The surface covered by the starting antibody Fv lay on a fimbrial chaperone from Enterobacterales, possibly represented here by a single domain. It combined strand residues near the beginning of the sequence with a lysine-bearing loop and the final residue of the chain.

The target sequence was: MTWHQEGALRIKAINPTPYYITYNKISVGQDKQLTPVEQSGMIAPFSSKIFSLKEKPILTNKVTWVVVNDYGGYQQGESTLE

The starting Fv was: VH: QVQLQESGPGLVKPSQTLSLTCTVSAYSISNGYSWNWIRQHPGKGLEWIGYIFDDGETYYNPSLKSRVTISRDTSKNQFSLKLSSVTAADTAVYYCARGLFSYKKQSWGQGTTLTVSS VL: DIQMTQSPSSLSASVGDRVTITCRASQNIYNYLAWYQQKPGKVPKPLIYSASNLQSGVPSRFSGSGSGTDFTLTISSLQPEDVATYFCHQAYDDTLTFGAGTKLELK

This is the structural model for those sequences.
Amino acid sequence: MTWHQEGALRIKAINPTPYYITYNKISVGQDKQLTPVEQSGMIAPFSSKIFSLKEKPILTNKVTWVVVNDYGGYQQGESTLE
Amino acid sequence: QVQLQESGPGLVKPSQTLSLTCTVSAYSISNGYSWNWIRQHPGKGLEWIGYIFDDGETYYNPSLKSRVTISRDTSKNQFSLKLSSVTAADTAVYYCARGLFSYKKQSWGQGTTLTVSS
Amino acid sequence: DIQMTQSPSSLSASVGDRVTITCRASQNIYNYLAWYQQKPGKVPKPLIYSASNLQSGVPSRFSGSGSGTDFTLTISSLQPEDVATYFCHQAYDDTLTFGAGTKLELK
């Protein structure tokens, strides 16, 4: 997964894997400086998806996310926002 | 490392359309980032012209919007600038650049001089 | 459009001097401010991103400060290789405005 800043209020996630990836939460930033996307969602295999923000984030070099695993549990992580 | 190279005619007559192409190597223009055109008039500052996203959506500088078209050819990994109805005021060095929102992964071409003259 | 006003338009300073260049945005841009260095005949080079973060390989004598509308680039001890034009740039909105530049020369 790679994450790209693609406009003032747009980020793009690129899924290079053969698996569906379902995000329960996506935010730009980390810790206490999170700016959530308007609507999270699922990214199909070998595809990309645009996520929109309502406001500009203060901290802009990270994406913090929560994925839904195959058992309905949650796993949190972070990635670089390029 | 991603590399960007501008190409174009060098000289354009007034009232004609300026056409420039940026050729990108070692990175696909369909794989993230904004793909930008910027110009610099002789002895002056930088002016952002516009960008095309990796999905083909375009945004233009409002002062130039009526004369600017940015397009892409994904099969050649190129994106292009057309500026119509040029005058001597459009004489500048033109740069292409990846990712003006993404300072850590930003890359610039070397620039190409375009002169508008009779 | 967000206007970016740089000051001064030019300055001369001696080696070892502390140099301060300012940039003011016409509206709150938070920390969405970058500084570029352009040496004569060269392409612009990013120096500072997010108002205060140094790009990799930039000497520690360069620093950036400010948020909101008022921003400062500081060179703590000017070196001869710092002769250049310096630009600020906002990436807060999709108009991506540059400042007009500050030309820095040696006395």

Numbering runs sequentially along each chain, and residues without a VH or VL label belong to the target. All complexes were modelled, so both structures and binding outcomes are predictions rather than measurements. Each mutant was compared with the parent, the best design up to that point, and its substitutions were kept only if it became the new parent.

VH Phe101→Asn replaced a CDR-H3 ring that lay against Gln5, Gly7 and Ala8. Predicted affinity decreased, and the mutant could not be placed reliably on the target. Glycine and alanine offer little side-chain polarity, so a broad nonpolar ring probably suited this stretch better than a small amide.

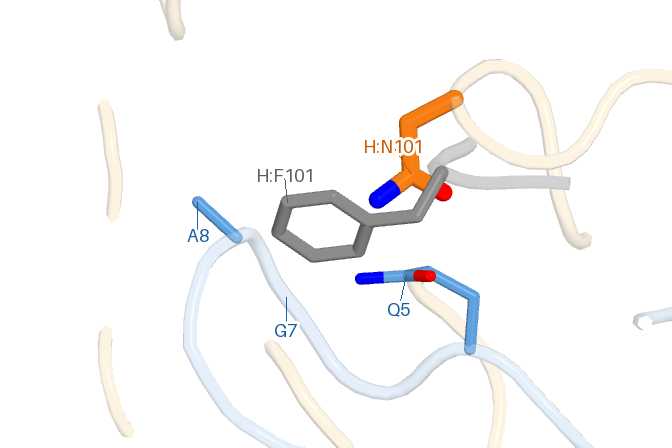
VH Phe101→Asn is shown with Gln5, Gly7 and Ala8, with the old side chain gray, the new one orange and target residues blue. Only one of the repeated predictions is pictured each time, with dashes for its possible hydrogen bonds; the text goes by what most predictions agree on, which may be fewer bonds.

VH Tyr33→His + VH Phe53→His altered two aromatic residues. VH Tyr33 had packed against His4 and Glu82 and made hydrogen bonds to Glu82 and, through backbone, to Glu6, while VH Phe53 covered Glu6, Gly7 and Arg10. The pair came out behind in the prediction, with no dependable binding mode. Smaller, more polar rings may have covered the strand less well, though their effects could not be separated.

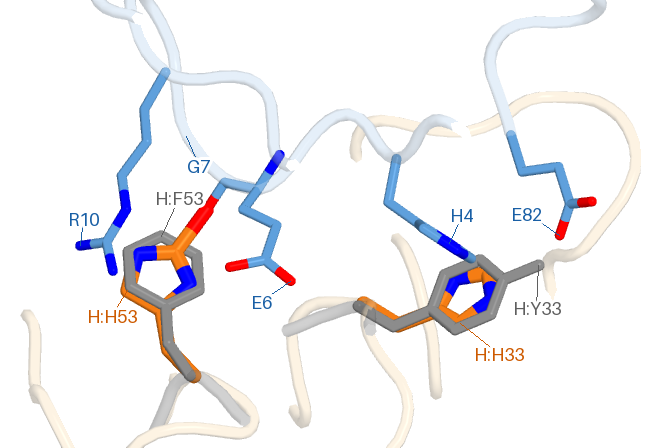
VH Tyr33→His + VH Phe53→His is shown beside His4, Glu6, Gly7, Arg10 and Glu82.

VH Tyr33→Arg put a positive charge in place of the ring that touched His4, Glu6 and Glu82. It was predicted to be deleterious, and the geometry of the complex became uncertain. Despite the two nearby glutamates, a flexible cation apparently could not stand in for tyrosine's flat ring and hydroxyl.

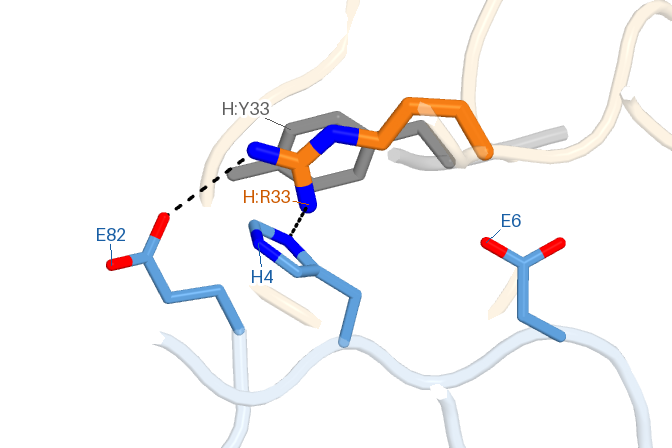
VH Tyr33→Arg is shown with His4, Glu6 and Glu82.

VH Tyr33→Phe + VL Tyr32→Phe removed two hydroxyl groups. The VH tyrosine had been hydrogen-bonded to Glu82, and the VL tyrosine had rested on Lys56 and Pro57, bonding to the backbone of the latter. This mutant was a poorer predicted binder and lacked a well-defined position. Since both rings remained, at least one hydroxyl probably mattered.

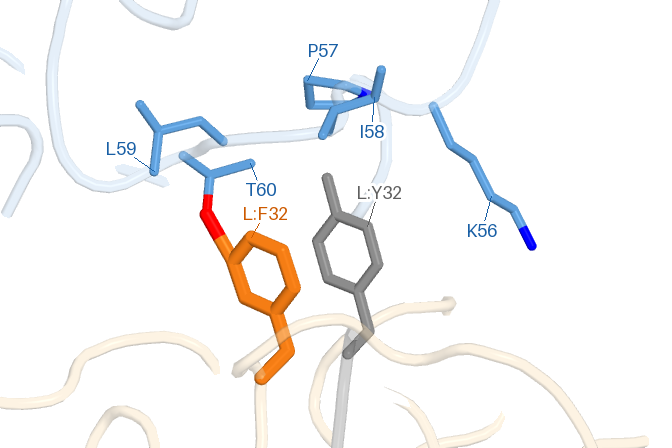
VL Tyr32→Phe is shown against the target loop from Lys56 to Thr60.

VL Tyr30→Leu changed a CDR-L1 residue that had no consistent contact with the target. Predicted affinity increased markedly, and the mutant became the parent. The leucine packed against Lys56 and Ile58, VL Asn31 reached Leu59, and VH Lys105 formed a salt bridge with Glu82. Against this, VL Asp94 lost its hydrogen bond to the Ala8 backbone, and VH Asp55 came near the like-charged Glu6. A compact aliphatic side chain plausibly fitted better against the isoleucine and the hydrocarbon stem of the lysine.

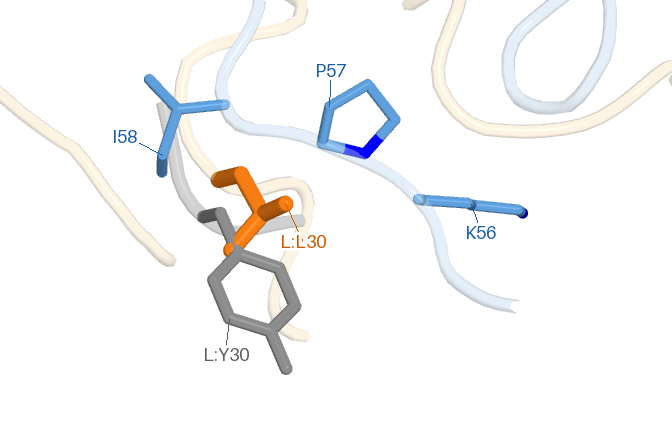
VL Tyr30→Leu is shown with Lys56, Pro57 and Ile58.

VH Ser102→Gln + VL Leu30→Asp enlarged a serine that only grazed Glu82 and put a charge in place of the leucine on Lys56 and Ile58. The modelled interface deteriorated severely, leaving no trustworthy arrangement of the partners. A carboxylate would be expected to suit Ile58 poorly, even with a lysine nearby, but crowding by the glutamine could also have contributed.

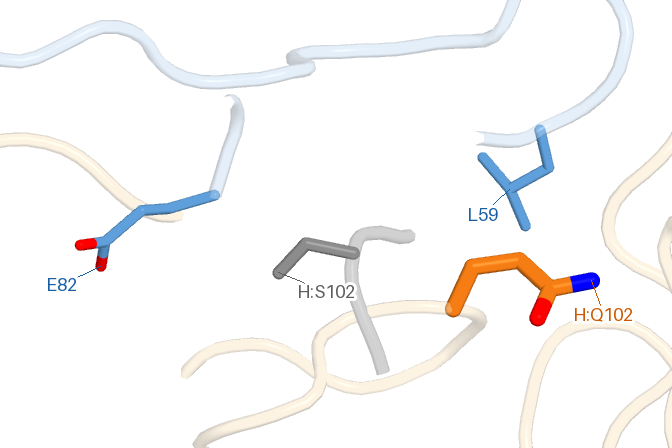
VH Ser102→Gln, with the mutant laid onto the parent's pose, is shown near Leu59 and Glu82.

VH Tyr103→Pro exchanged a CDR-H3 residue whose only packing partner was Leu59. The substitution was predicted to be beneficial and was carried forward. Proline touched Thr60 and Asn61 as well as Leu59, and VL Asn31 added a contact with Ile58. VH Asp55 was no longer close to Glu6, but its salt bridge to Arg10 was lost, as was that between VH Lys105 and Glu82. The small, rigid ring may have let CDR-H3 settle closer to the target loop.

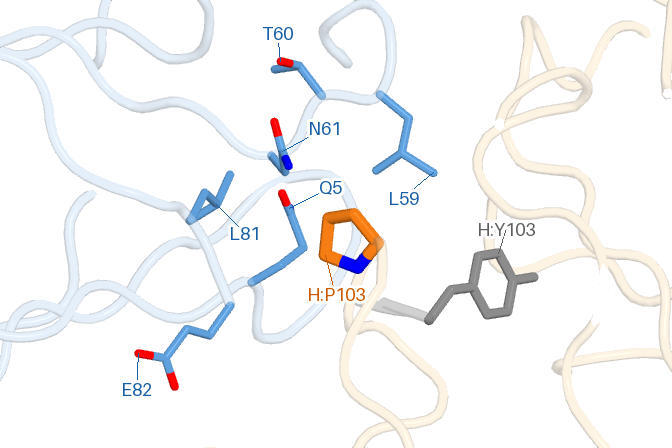
VH Tyr103→Pro, with the old binder laid onto the new pose, is shown among Gln5, Leu59, Thr60, Asn61, Leu81 and Glu82.

VL Asp94→Tyr introduced a large ring at a CDR-L3 position that by then had no steady partner. The mutant came out far behind in the prediction, and its placement was unreliable. The contacts did not explain this, although the added bulk may have been hard to accommodate in this parent.

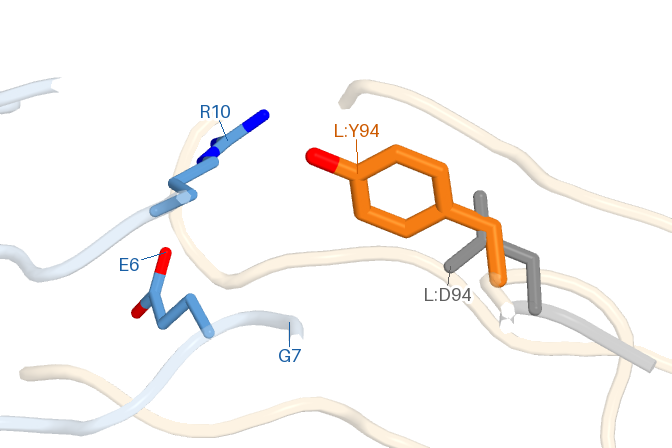
VL Asp94→Tyr is shown near Glu6, Gly7 and Arg10.

VL Ala91→Asn enlarged a residue in marginal contact with Ala8. Predicted affinity decreased sharply. The asparagine merely brushed Lys56 and Leu59, and VH Pro103 lost its packing on Leu59, Thr60 and Asn61. New contacts appeared elsewhere, including a hydrogen bond from VH Ser102 to the Glu82 backbone, but apparently did not make up for the separation of the proline from the loop.

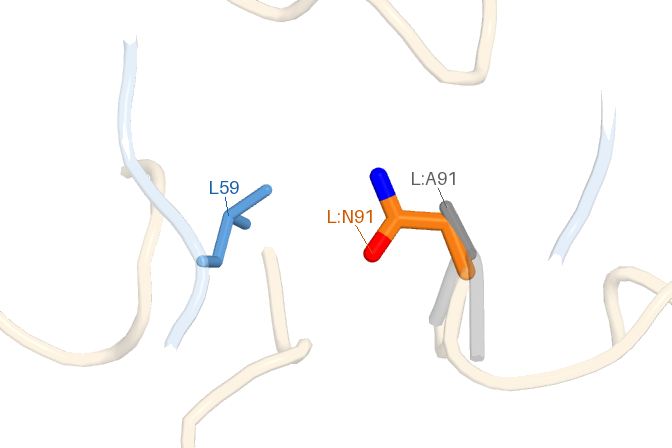
VL Ala91→Asn is shown beside Leu59.

VH Phe53→Tyr added a hydroxyl to the ring then lying on Glu6 and Arg10. The result was a much poorer predicted binder. The tyrosine kept that packing and made hydrogen bonds to the backbone of Glu6 and Gly7, but VH Tyr33 lost its backbone bond to Glu6, and VH Pro103 left Thr60 and Asn61. Satisfying the new hydroxyl may have shifted the Fv at the expense of more useful contacts.

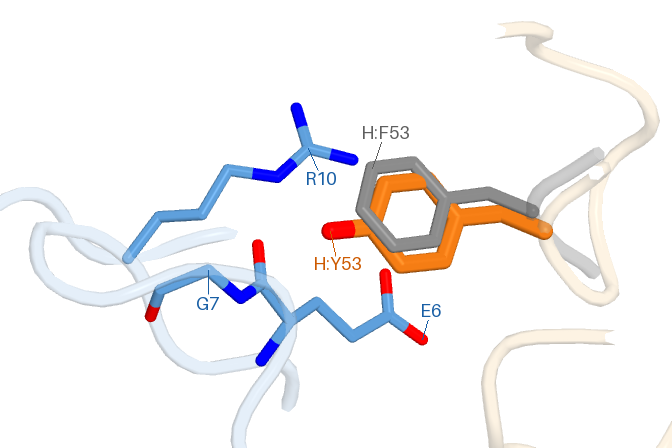
VH Phe53→Tyr is shown with Glu6, Gly7 and Arg10.

VH Glu57→Asp + VH Pro103→Ala shortened the acid paired with Arg10 and removed the ring that lay on Leu59, Thr60 and Asn61. The modelled interface deteriorated. The aspartate kept the salt bridge, whereas the alanine made no lasting contact. Lost packing at VH position 103 was therefore the likelier cause, although neither substitution was tested alone.

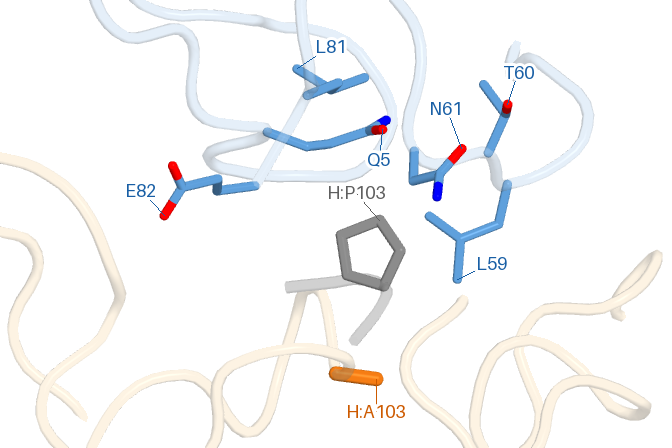
VH Pro103→Ala is shown with Gln5, Leu59, Thr60, Asn61, Leu81 and Glu82.

VL Ser50→Met + VL Asp94→Tyr lengthened a CDR-L2 residue that touched Leu59 and again replaced the unengaged aspartate. The pair came out ahead in the prediction and formed the new parent. Methionine extended over Leu59, Thr60 and Asn61, the tyrosine lay on Gly7, and VH Pro103 additionally reached Gln5, Leu81 and Glu82. VH Phe101 lost contact with Gln5, and VL Leu30 with Lys56. Because the same tyrosine alone had been strongly deleterious in the prediction, its effect may have depended on an adjustment made possible by the methionine, which was never tested by itself.

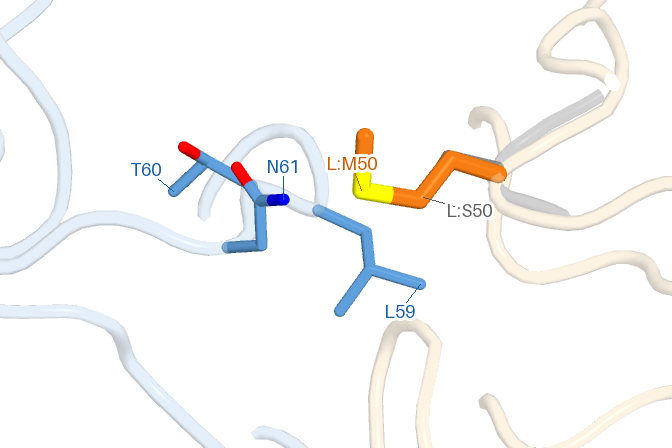
VL Ser50→Met is shown against Leu59, Thr60 and Asn61.

VH Asp54→Glu + VL Tyr92→Trp enlarged two lysine-contacting residues. The aspartate had formed a salt bridge with Lys12 while sitting near the like-charged Glu6, and the tyrosine had packed on Lys56 and shared a backbone hydrogen bond with it. Predicted affinity decreased greatly, and no binding mode was well supported. Either larger side chain could have disturbed a close fit.

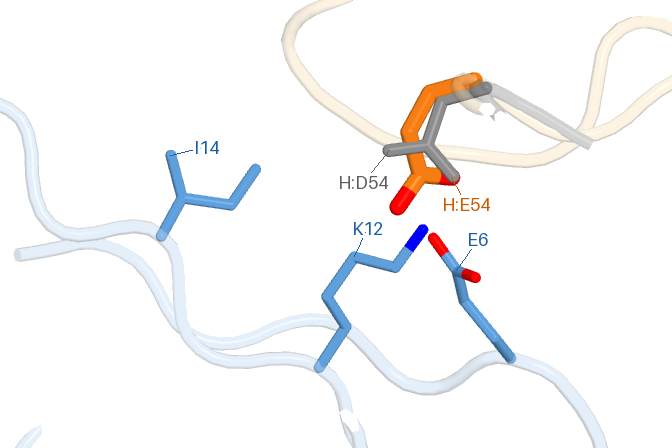
VH Asp54→Glu, with the mutant laid onto the parent's pose, is shown near Glu6, Lys12 and Ile14.

VL Tyr92→Phe removed only the hydroxyl from the residue resting on Lys56. This was predicted to be strongly deleterious, and the Fv had no settled position. The result suggested a role for the hydroxyl, although the packing and backbone hydrogen bond seen in the parent did not clearly explain so large an effect.

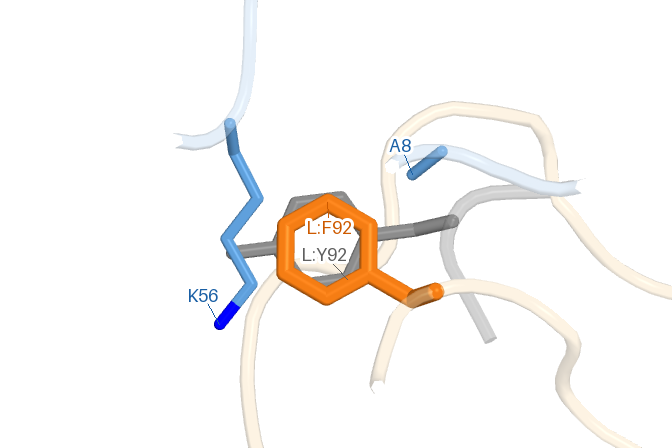
VL Tyr92→Phe is shown with Ala8 and Lys56.

VL Tyr92→Met offered Lys56 a flexible nonpolar chain in place of the same ring. The mutant fell well behind the parent in the prediction, again without a credible placement. Together with the phenylalanine result, this implied that hydrophobic bulk alone was insufficient here.

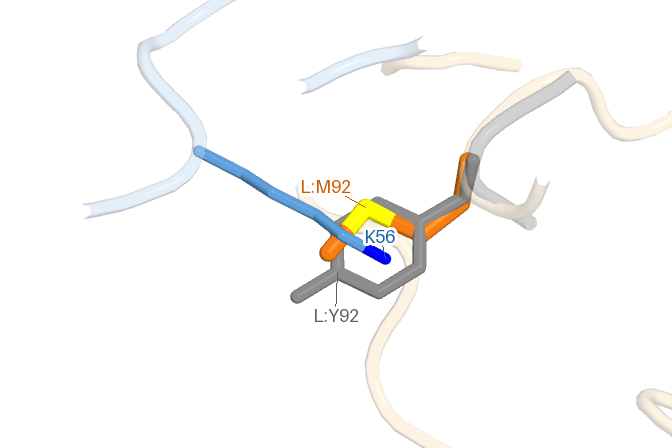
VL Tyr92→Met, with the mutant laid onto the parent's pose, is shown beside Lys56.

VH Asp54→Ser + VL Tyr32→Ser removed the acid paired with Lys12 and a tyrosine that covered Ala8, Pro57 and Leu59 while hydrogen-bonding to the Pro57 backbone. The modelled interface deteriorated greatly, and the complex was poorly defined. Any relief of repulsion from Glu6 was presumably outweighed by loss of the salt bridge, the ring, or both.

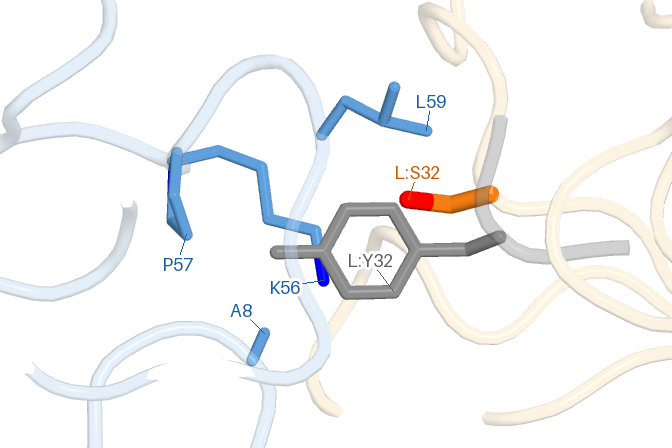
VL Tyr32→Ser is shown with Ala8, Lys56, Pro57 and Leu59.

The best design overall carried VH Tyr103→Pro + VL Tyr30→Leu + VL Ser50→Met + VL Asp94→Tyr. It was a far better predicted binder than the starting Fv, with a confidently modelled interface.

Its sequence was: VH: QVQLQESGPGLVKPSQTLSLTCTVSAYSISNGYSWNWIRQHPGKGLEWIGYIFDDGETYYNPSLKSRVTISRDTSKNQFSLKLSSVTAADTAVYYCARGLFSPKKQSWGQGTTLTVSS VL: DIQMTQSPSSLSASVGDRVTITCRASQNILNYLAWYQQKPGKVPKPLIYMASNLQSGVPSRFSGSGSGTDFTLTISSLQPEDVATYFCHQAYDYTLTFGAGTKLELK

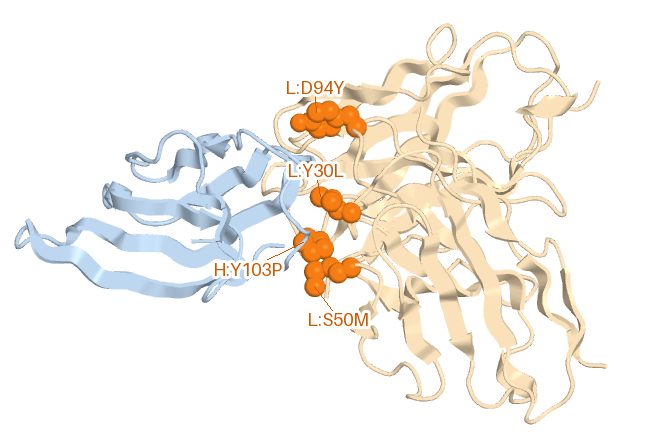
The whole final complex is shown with the target pale blue, the binder pale orange and the side chains that differ from the start as orange spheres.

Taken together, the predictions favored nonpolar coverage of the target loop from Lys56 to Asn61, with proline at VH 103 and, in combination with tyrosine at VL 94, methionine at VL 50. Leucine was preferred at VL 30, although it was not among the main contacts of the final model. The favored designs kept tyrosines at VH 33 against His4, Glu6 and Glu82, at VL 32 against Pro57 and at VL 92 against Lys56, where both ring and hydroxyl appeared useful. They also kept phenylalanines at VH 53 and VH 101 over Glu6 and Gly7, and acids at VH 54, 55 and 57 facing Lys12 and Arg10. The predictions argued against replacing those three tyrosines, making the phenylalanines more polar or putting asparagine in place of the small VL Ala91, particularly where new hydrogen bonds came at the cost of packing on Leu59, Thr60 and Asn61.